Tuning a minibinder against a lipoyl-binding domain

The surface our binder covers is a stretch of strands and adjoining loops, where methionines, prolines and a leucine lie among polar side chains and exposed backbone. It belongs to a lipoyl-binding domain-containing protein from Desulfotomaculaceae.

Target sequence: MSENNRKTIASPVPGKVAEVKTKPGDQVKRGDLLLIVEAMKMYNRVLTPYDGVVREVAVSAGQKVNTSDPLVVIEV

Starting design, an 84-residue helical minibinder: SDDPAAVRRRQRRRFRRLMRRLRRLLRDNPNIPDAFRREARKQAREAAVLFNKGEPSPELEKTLEGVVGQLEGVVGQVAAAAAQ

Predicted complex (target, then binder):
């Protein structure tokens, strides 16, 4: 199965998902923006470190997240 | 400790330490994709503005830690790809 091809992008900060900029099926390249997490007065842009296809988006705009919570699964 | 001055001193020390670590990561890893480099610099600039206004906070520290962590993660991925 393709489990070893799947990489999970986790939140780097506690905060709230401000925007989701990707969806399942999207082709992404390293450096592409996946979503934005707002922590009080700052916006953290969560970028993919992988080339691949988005297979899952585990969060929605407005959702509170903690550091290491899963955000996006990418098949590499 | 509940001492507000001691809390602020610890927060300032952590902020400066994180900023130094960020600068070292950017200096020592020229192969970081430009998007990650630009985001790290932008976040560092925003954090420095808040710090200079006298607004150190646990949330500011956590955000800067996240920026550093995201860079460390990318450095690791570039290193792993080069090893293959």
């Amino acid at each position: 199965m393709s489990e070893n091809n799947r990489k999970t992008i986790a939140s780097p900060v506690p905060g709230k998902v401000a925007e989701v900029k990707t969806k399942p099926g999207d082709q992404v390249k390293r450096g592409d923006l996946l979503l934005i997490v707002e922590a009080m007065k700052m916006y953290n842009r969560v970028l993919t470190p992988y080339d691949g296809v988005v297979r899952e988006v585990a969060v929605s705009a407005g959702q509170k997240v903690n550091t290491s919570d899963p955000l996006v699964v990418i098949e590499v | 400790s509940d001492d507000p001055a001691a809390v602020r001193r610890r927060q300032r020390r952590r902020f400066r330490r994180l900023m130094r670590r960020l600068r070292r990561l950017l200096r020592d890893n020229p192969n970081i994709p430009d998007a990650f480099r630009r985001e790290a610099r932008k976040q560092a600039r925003e954090a420095a503005v808040l710090f200079n206004k006298g607004e150190p906070s646990p949330e500011l520290e956590k955000t800067l830690e996240g920026v550093v962590g995201q860079l460390e993660g990318v450095v690791g991925q570039v290193a792993a790809a080069a090893a293959q």

All structures and outcomes here come from computation, and none from experiment. Each variant is made from the best design so far and compared with it.

1. Problem: The starting design has no reliable placement on the target, so its contacts are unknown. Is it true that changing Leu50 to Arg, in binder helix 2, would leave binding unaffected? Solution: No, predicted binding drops, and Leu50 stays. The variant cannot be placed either, so we can only guess that a charge is a poor substitute for a hydrophobic side chain here.

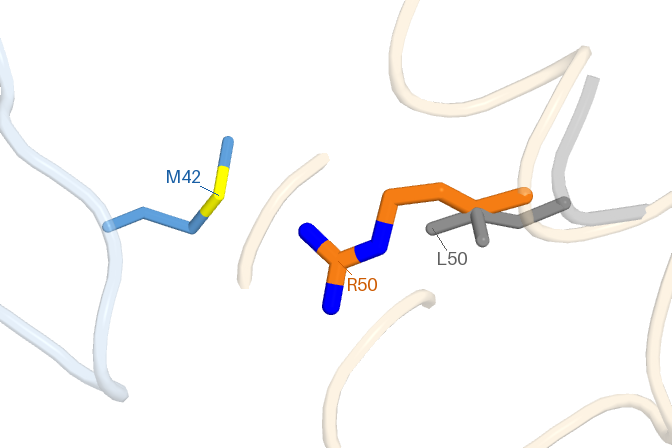
Leu50 to Arg near target Met42, with the old binder laid onto the new pose, the old side chain gray, the new one orange and the target blue. Here and below, any dashes link polar atoms that lie close in one sampled model; some don't hold up in repeat predictions, and the text doesn't count them.

2. Problem: Binder Ala47, in helix 2, has no known partner. If the Ala47 to Leu variant were made, would it lose grip on the target? Solution: No, its modelled grip stays about the same. The extra hydrophobic bulk does not settle the binder, and we keep alanine.

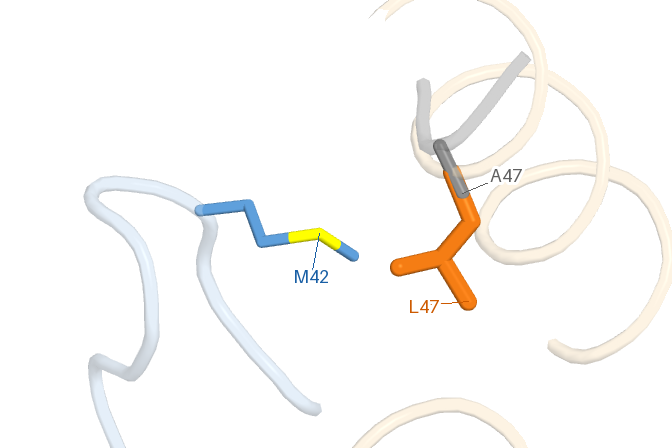
Ala47 to Leu, with target Met42.

3. Problem: Would Gln43 to Lys, at another helix 2 position with undefined contacts, strengthen the binder's grip? Solution: No, it weakens the predicted grip, so glutamine remains. A neutral amide becomes a positive charge, but the docking is too uncertain to show why that hurts.

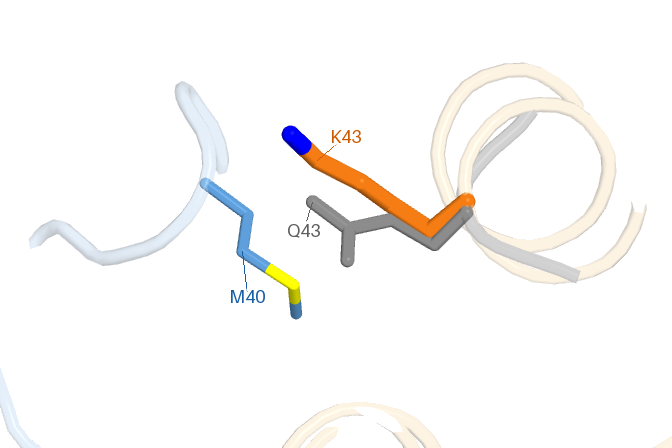
Gln43 to Lys near target Met40, with the old binder laid onto the new pose.

4. Problem: Binder Gln70 lies in helix 3, its partners also unresolved. Does Gln70 to Asp strengthen or weaken the complex? Solution: It weakens the modelled complex and is dropped. With no dependable structure, the shorter reach and the negative charge are both possible causes.

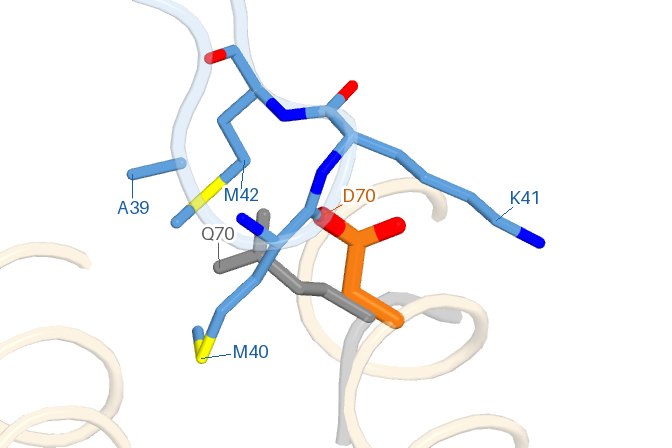
Gln70 to Asp near target Ala39, Met40, Lys41 and Met42, with the old binder laid onto the new pose.

5. Problem: We cannot yet say what binder Glu46, in helix 2, touches. Is it true that Glu46 to Lys would leave binding unaffected? Solution: No, binding is predicted to drop, and glutamate stays. The placement remains unclear, so contacts cannot explain the cost of this charge reversal.

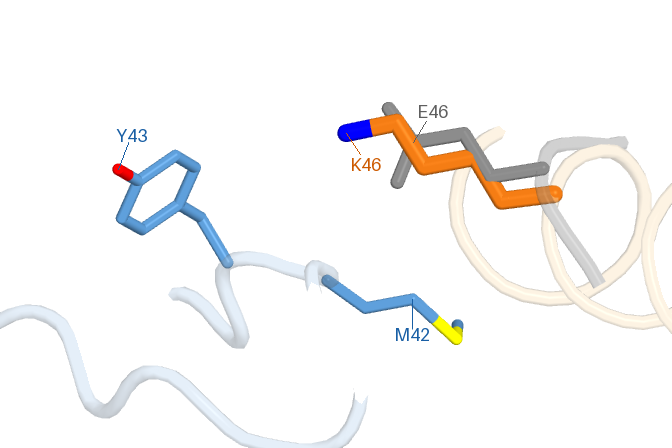
Glu46 to Lys, with target Met42 and Tyr43.

6. Problem: Binder Leu60, in helix 3, has no assignable contacts. Would a Leu60 to Ile variant lose grip? Solution: No, its computed grip is much the same, and its position just as uncertain. That seems reasonable for two hydrophobic isomers. We keep leucine.

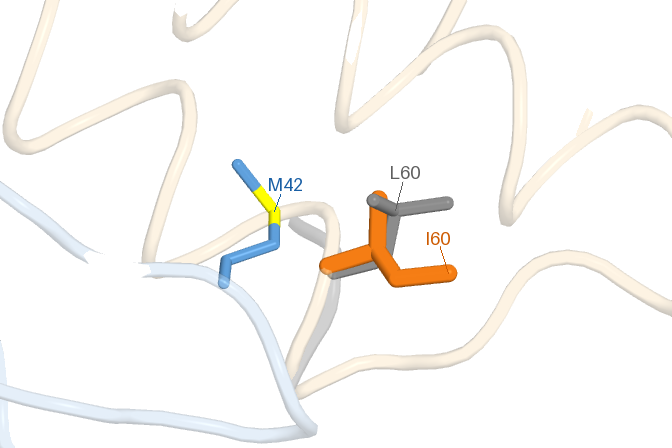
Leu60 to Ile, with target Met42.

7. Problem: Would Glu59 to Gly, at a helix 3 site whose partners are unknown, strengthen the binder's grip? Solution: No, the predicted grip weakens, and the starting design stands. No clear docking emerges; losing the side chain or making the helix more flexible could be responsible.

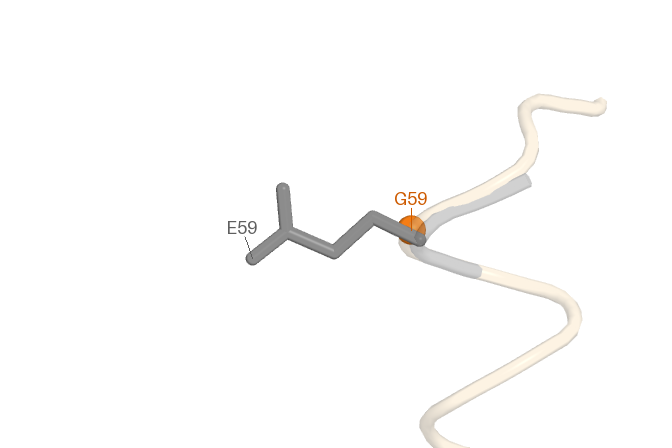
Glu59 to Gly, with the old binder laid onto the new pose and no target residue close enough to draw.

8. Problem: Binder Glu39, in helix 2, has no established contacts. Does Glu39 to Asn strengthen or weaken the complex? Solution: It strengthens the modelled complex, giving a new best design so far. The binder now takes a definite position, with Asn39 hydrogen-bonding to the backbone of target Arg45 and resting against target Leu47. A short amide, able both to donate and to accept hydrogen bonds, probably suits this strand better than a longer carboxylate.

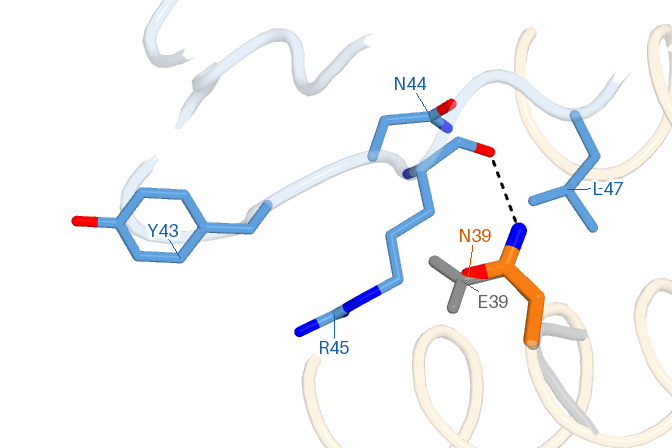
Glu39 to Asn, with target Tyr43, Asn44, Arg45 and Leu47.

9. Problem: Binder Gln70 now lies against target Pro12 and hydrogen-bonds to the backbone of target Arg45. Is it true that Gln70 to Glu would leave binding unaffected? Solution: No, predicted binding drops sharply, so glutamine stays. The binder loses its defined placement. Glutamate has nearly the same shape but is charged and cannot donate a hydrogen bond. Since aspartate also fares worse, the neutral amide seems to matter, beyond length alone.

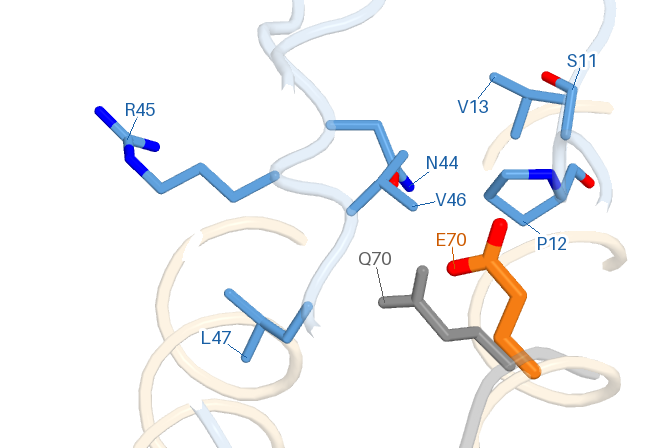
Gln70 to Glu near target Pro12, Asn44 and Arg45, with the variant laid onto the earlier design's pose.

10. Problem: Binder Gln43 touches target Met42 and Asn44, and hydrogen-bonds to Asn44 and the backbone of target Tyr43. If the Gln43 to Met variant were made, would it lose grip? Solution: No, its predicted grip tightens greatly, and we carry Met43 forward alongside Asn39. Methionine gives up both hydrogen bonds but still nestles against target Met42 and Asn44. Elsewhere, binder Asn39 gains a hydrogen bond to target Asn44, binder Pro33 meets target Gly31, and binder Ala35 moves from target Gly31 to Leu47. Binder Ala47 leaves target Met42, and binder Gln77 loses its hydrogen bond to target Tyr50. A flexible nonpolar chain probably fits here better than polar glutamine or charged lysine, and may help its neighbours settle.

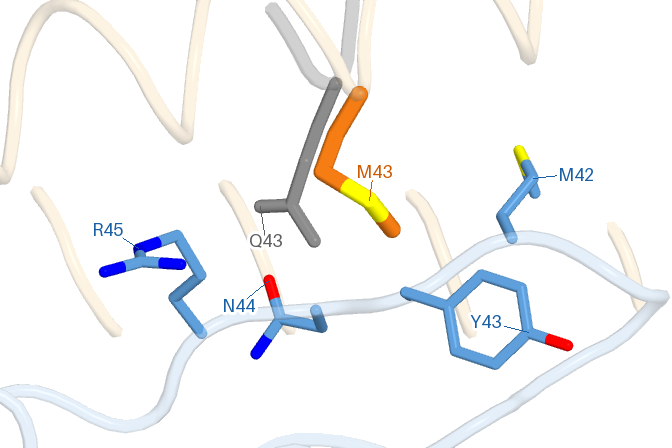
Gln43 to Met, with target Met42, Tyr43, Asn44 and Arg45.

11. Problem: Binder Ala80, in helix 3, makes no lasting contact with the target. Would Ala80 to Leu strengthen the grip? Solution: No, the computed grip weakens, and alanine stays. Leucine finds no steady partner either, so the contacts leave this loss unexplained.

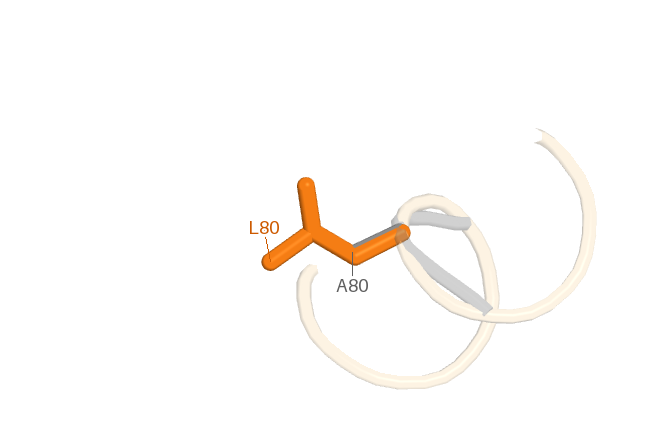
Ala80 to Leu, with no target residue close enough to draw.

12. Problem: Binder Gly66, in helix 3, only grazes target Pro12 and Val13. Does Gly66 to Ala strengthen or weaken the complex? Solution: It greatly weakens the predicted complex, so we keep glycine. The new methyl presses on target Pro12. Binder Ala35 moves from target Leu47 back to Gly31, binder Met43 and Ala47 pick up target Tyr43 and Met42 respectively, and binder Pro33 and Phe36 lose target Gly31 and Thr48. Glycine probably permits a close approach that even one methyl disturbs.

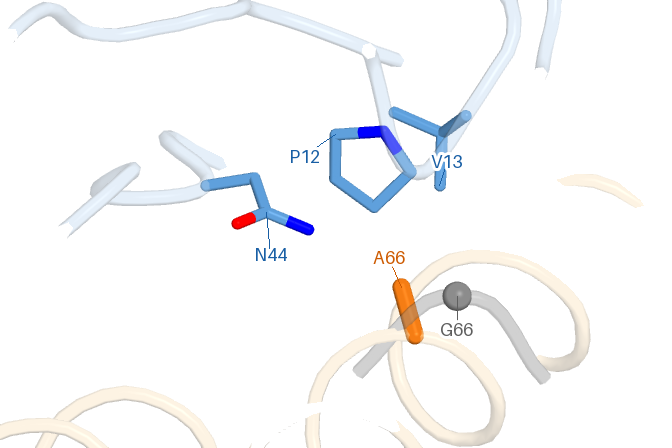
Gly66 to Ala, with target Pro12, Val13 and Asn44.

13. Problem: Binder Asn39 now leans on target Arg45 and hydrogen-bonds to its backbone and to target Asn44. Is it true that reverting Asn39 to Glu, with Met43 in place, would leave binding unaffected? Solution: No, predicted binding falls steeply, and asparagine stays. Glutamate keeps both Arg45 contacts, but neither it nor binder Gln70 hydrogen-bonds to target Asn44. Binder Pro33 and Ala35 also lose target Gly31 and Leu47, although binder Thr63 gains target Val13. This suggests that Asn39 supports a network of amides around target Asn44.

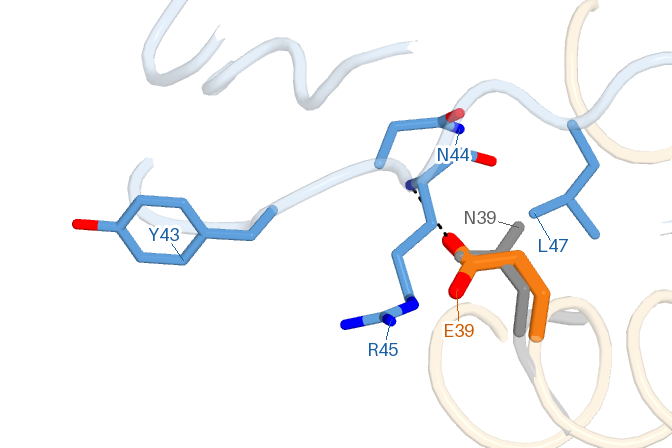
Asn39 to Glu, with target Tyr43, Asn44, Arg45 and Leu47.

14. Problem: Binder Glu55 sits in the loop between helices 2 and 3, without a regular target partner. If the Glu55 to Pro variant were made, would it lose grip? Solution: Yes, its modelled grip loosens, and we discard it. Proline has no regular partner either, but the binder shifts. Its Thr63, Val67 and Gln70 gain target Met40, Met42 and Val13 respectively, while its Ala35 loses target Leu47 and its Asn39 loses the Asn44 hydrogen bond and the packing against Arg45. A stiffer loop may alter how the helices meet the target.

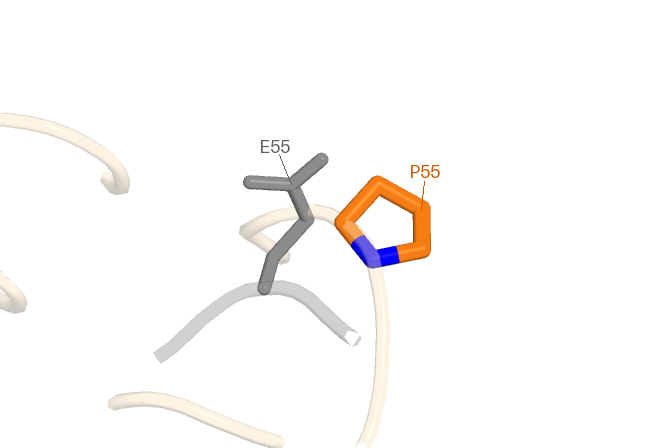
Glu55 to Pro, with the old binder laid onto the new pose and no target residue close enough to draw.

15. Problem: Binder Arg38, in helix 2, does not consistently touch the target. Would Arg38 to Lys strengthen the grip? Solution: No, predicted binding stays roughly where it is, and arginine remains. Lysine keeps the charge and also stays unengaged, which probably explains the tolerance.

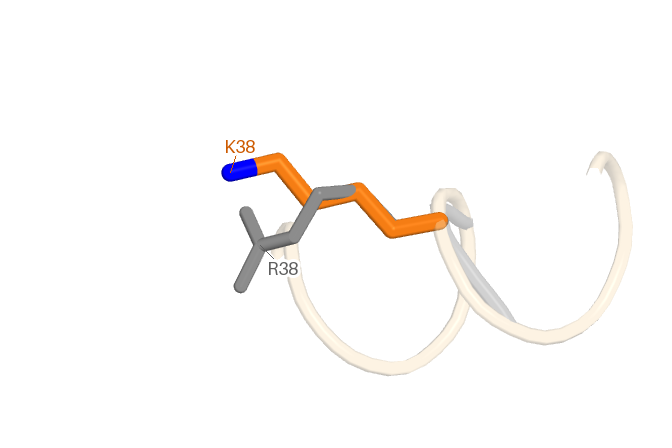
Arg38 to Lys, with no target residue in drawing range.

16. Problem: Binder Ala48, in helix 2, also lacks a steady target partner. Does Ala48 to Gly strengthen or weaken the complex? Solution: It does neither appreciably in the prediction, so we keep alanine. Glycine gains no contact, and binder Gln70 loses its hydrogen bond to target Asn44, suggesting that this one bond is dispensable.

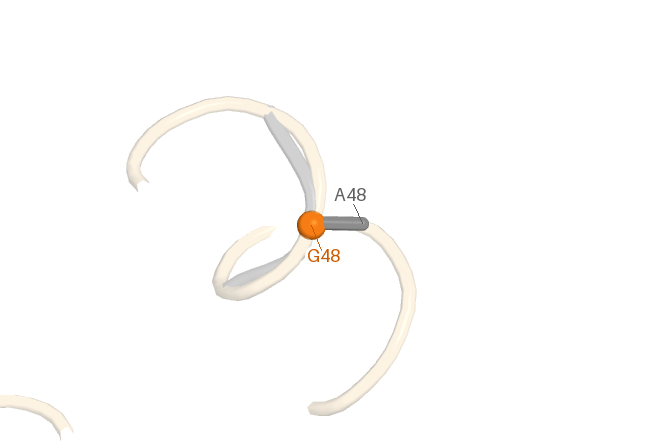
Ala48 to Gly, with no target residue near enough to show.

17. Problem: Binder Ala40, in helix 2, makes no persistent target contact. Is it true that Ala40 to Gly would leave binding unaffected? Solution: No, computed binding drops, and alanine stays. The contacts offer no explanation, though glycine might loosen the helix beside binder Asn39.

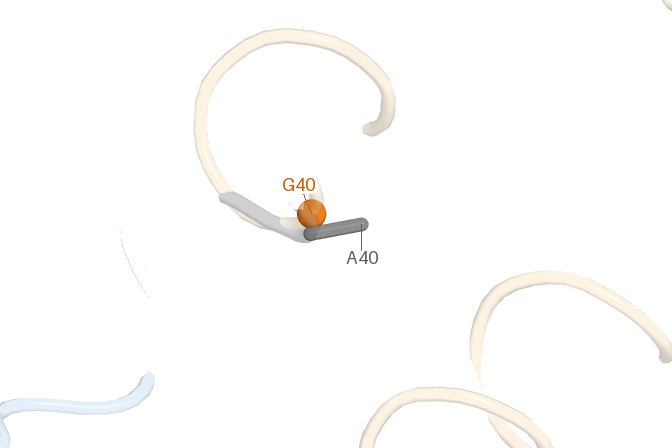
Ala40 to Gly, with no target residue close enough to draw.

The best design overall carries Glu39 to Asn and Gln43 to Met. It has a confidently modelled interface and is predicted to bind far better than the start.

Final sequence: SDDPAAVRRRQRRRFRRLMRRLRRLLRDNPNIPDAFRRNARKMAREAAVLFNKGEPSPELEKTLEGVVGQLEGVVGQVAAAAAQ

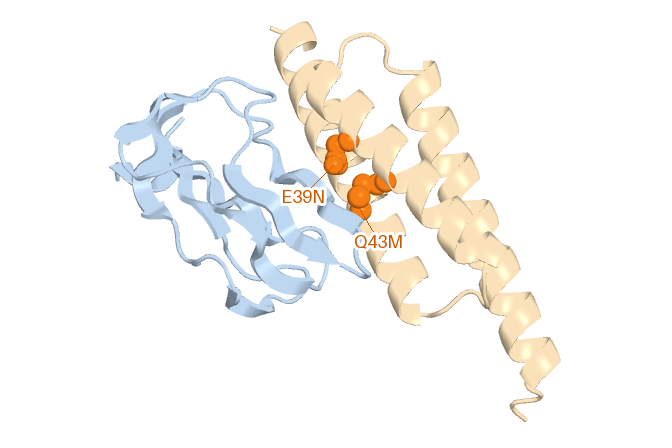
The whole final complex, with the target pale blue, the binder pale orange and the side chains that differ from the start as orange spheres.

So what does this target want? At the centre, the predictions favor neutral amides at binder positions 39 and 70, hydrogen-bonding to target Asn44 and the Arg45 backbone. They favor methionine at binder position 43, against target Met42 and Asn44, and glycine at 66, where target Pro12 appears to leave little room.

Around this centre, binder Glu46, Leu50, Glu59 and Leu60 cover the target's Met40 and Met42 patch, which may explain the early losses at 46, 50 and 59. Binder Phe36 lies against target Gly31, Leu47, Thr48 and Pro49, though no variant tests it.

The predictions argue against acids at binder positions 39 and 70, positive charges at 43, 46 and 50, added bulk at 66, and glycine at 59. Even away from direct contact, they disfavor glycine at 40, proline at 55 and leucine at 80.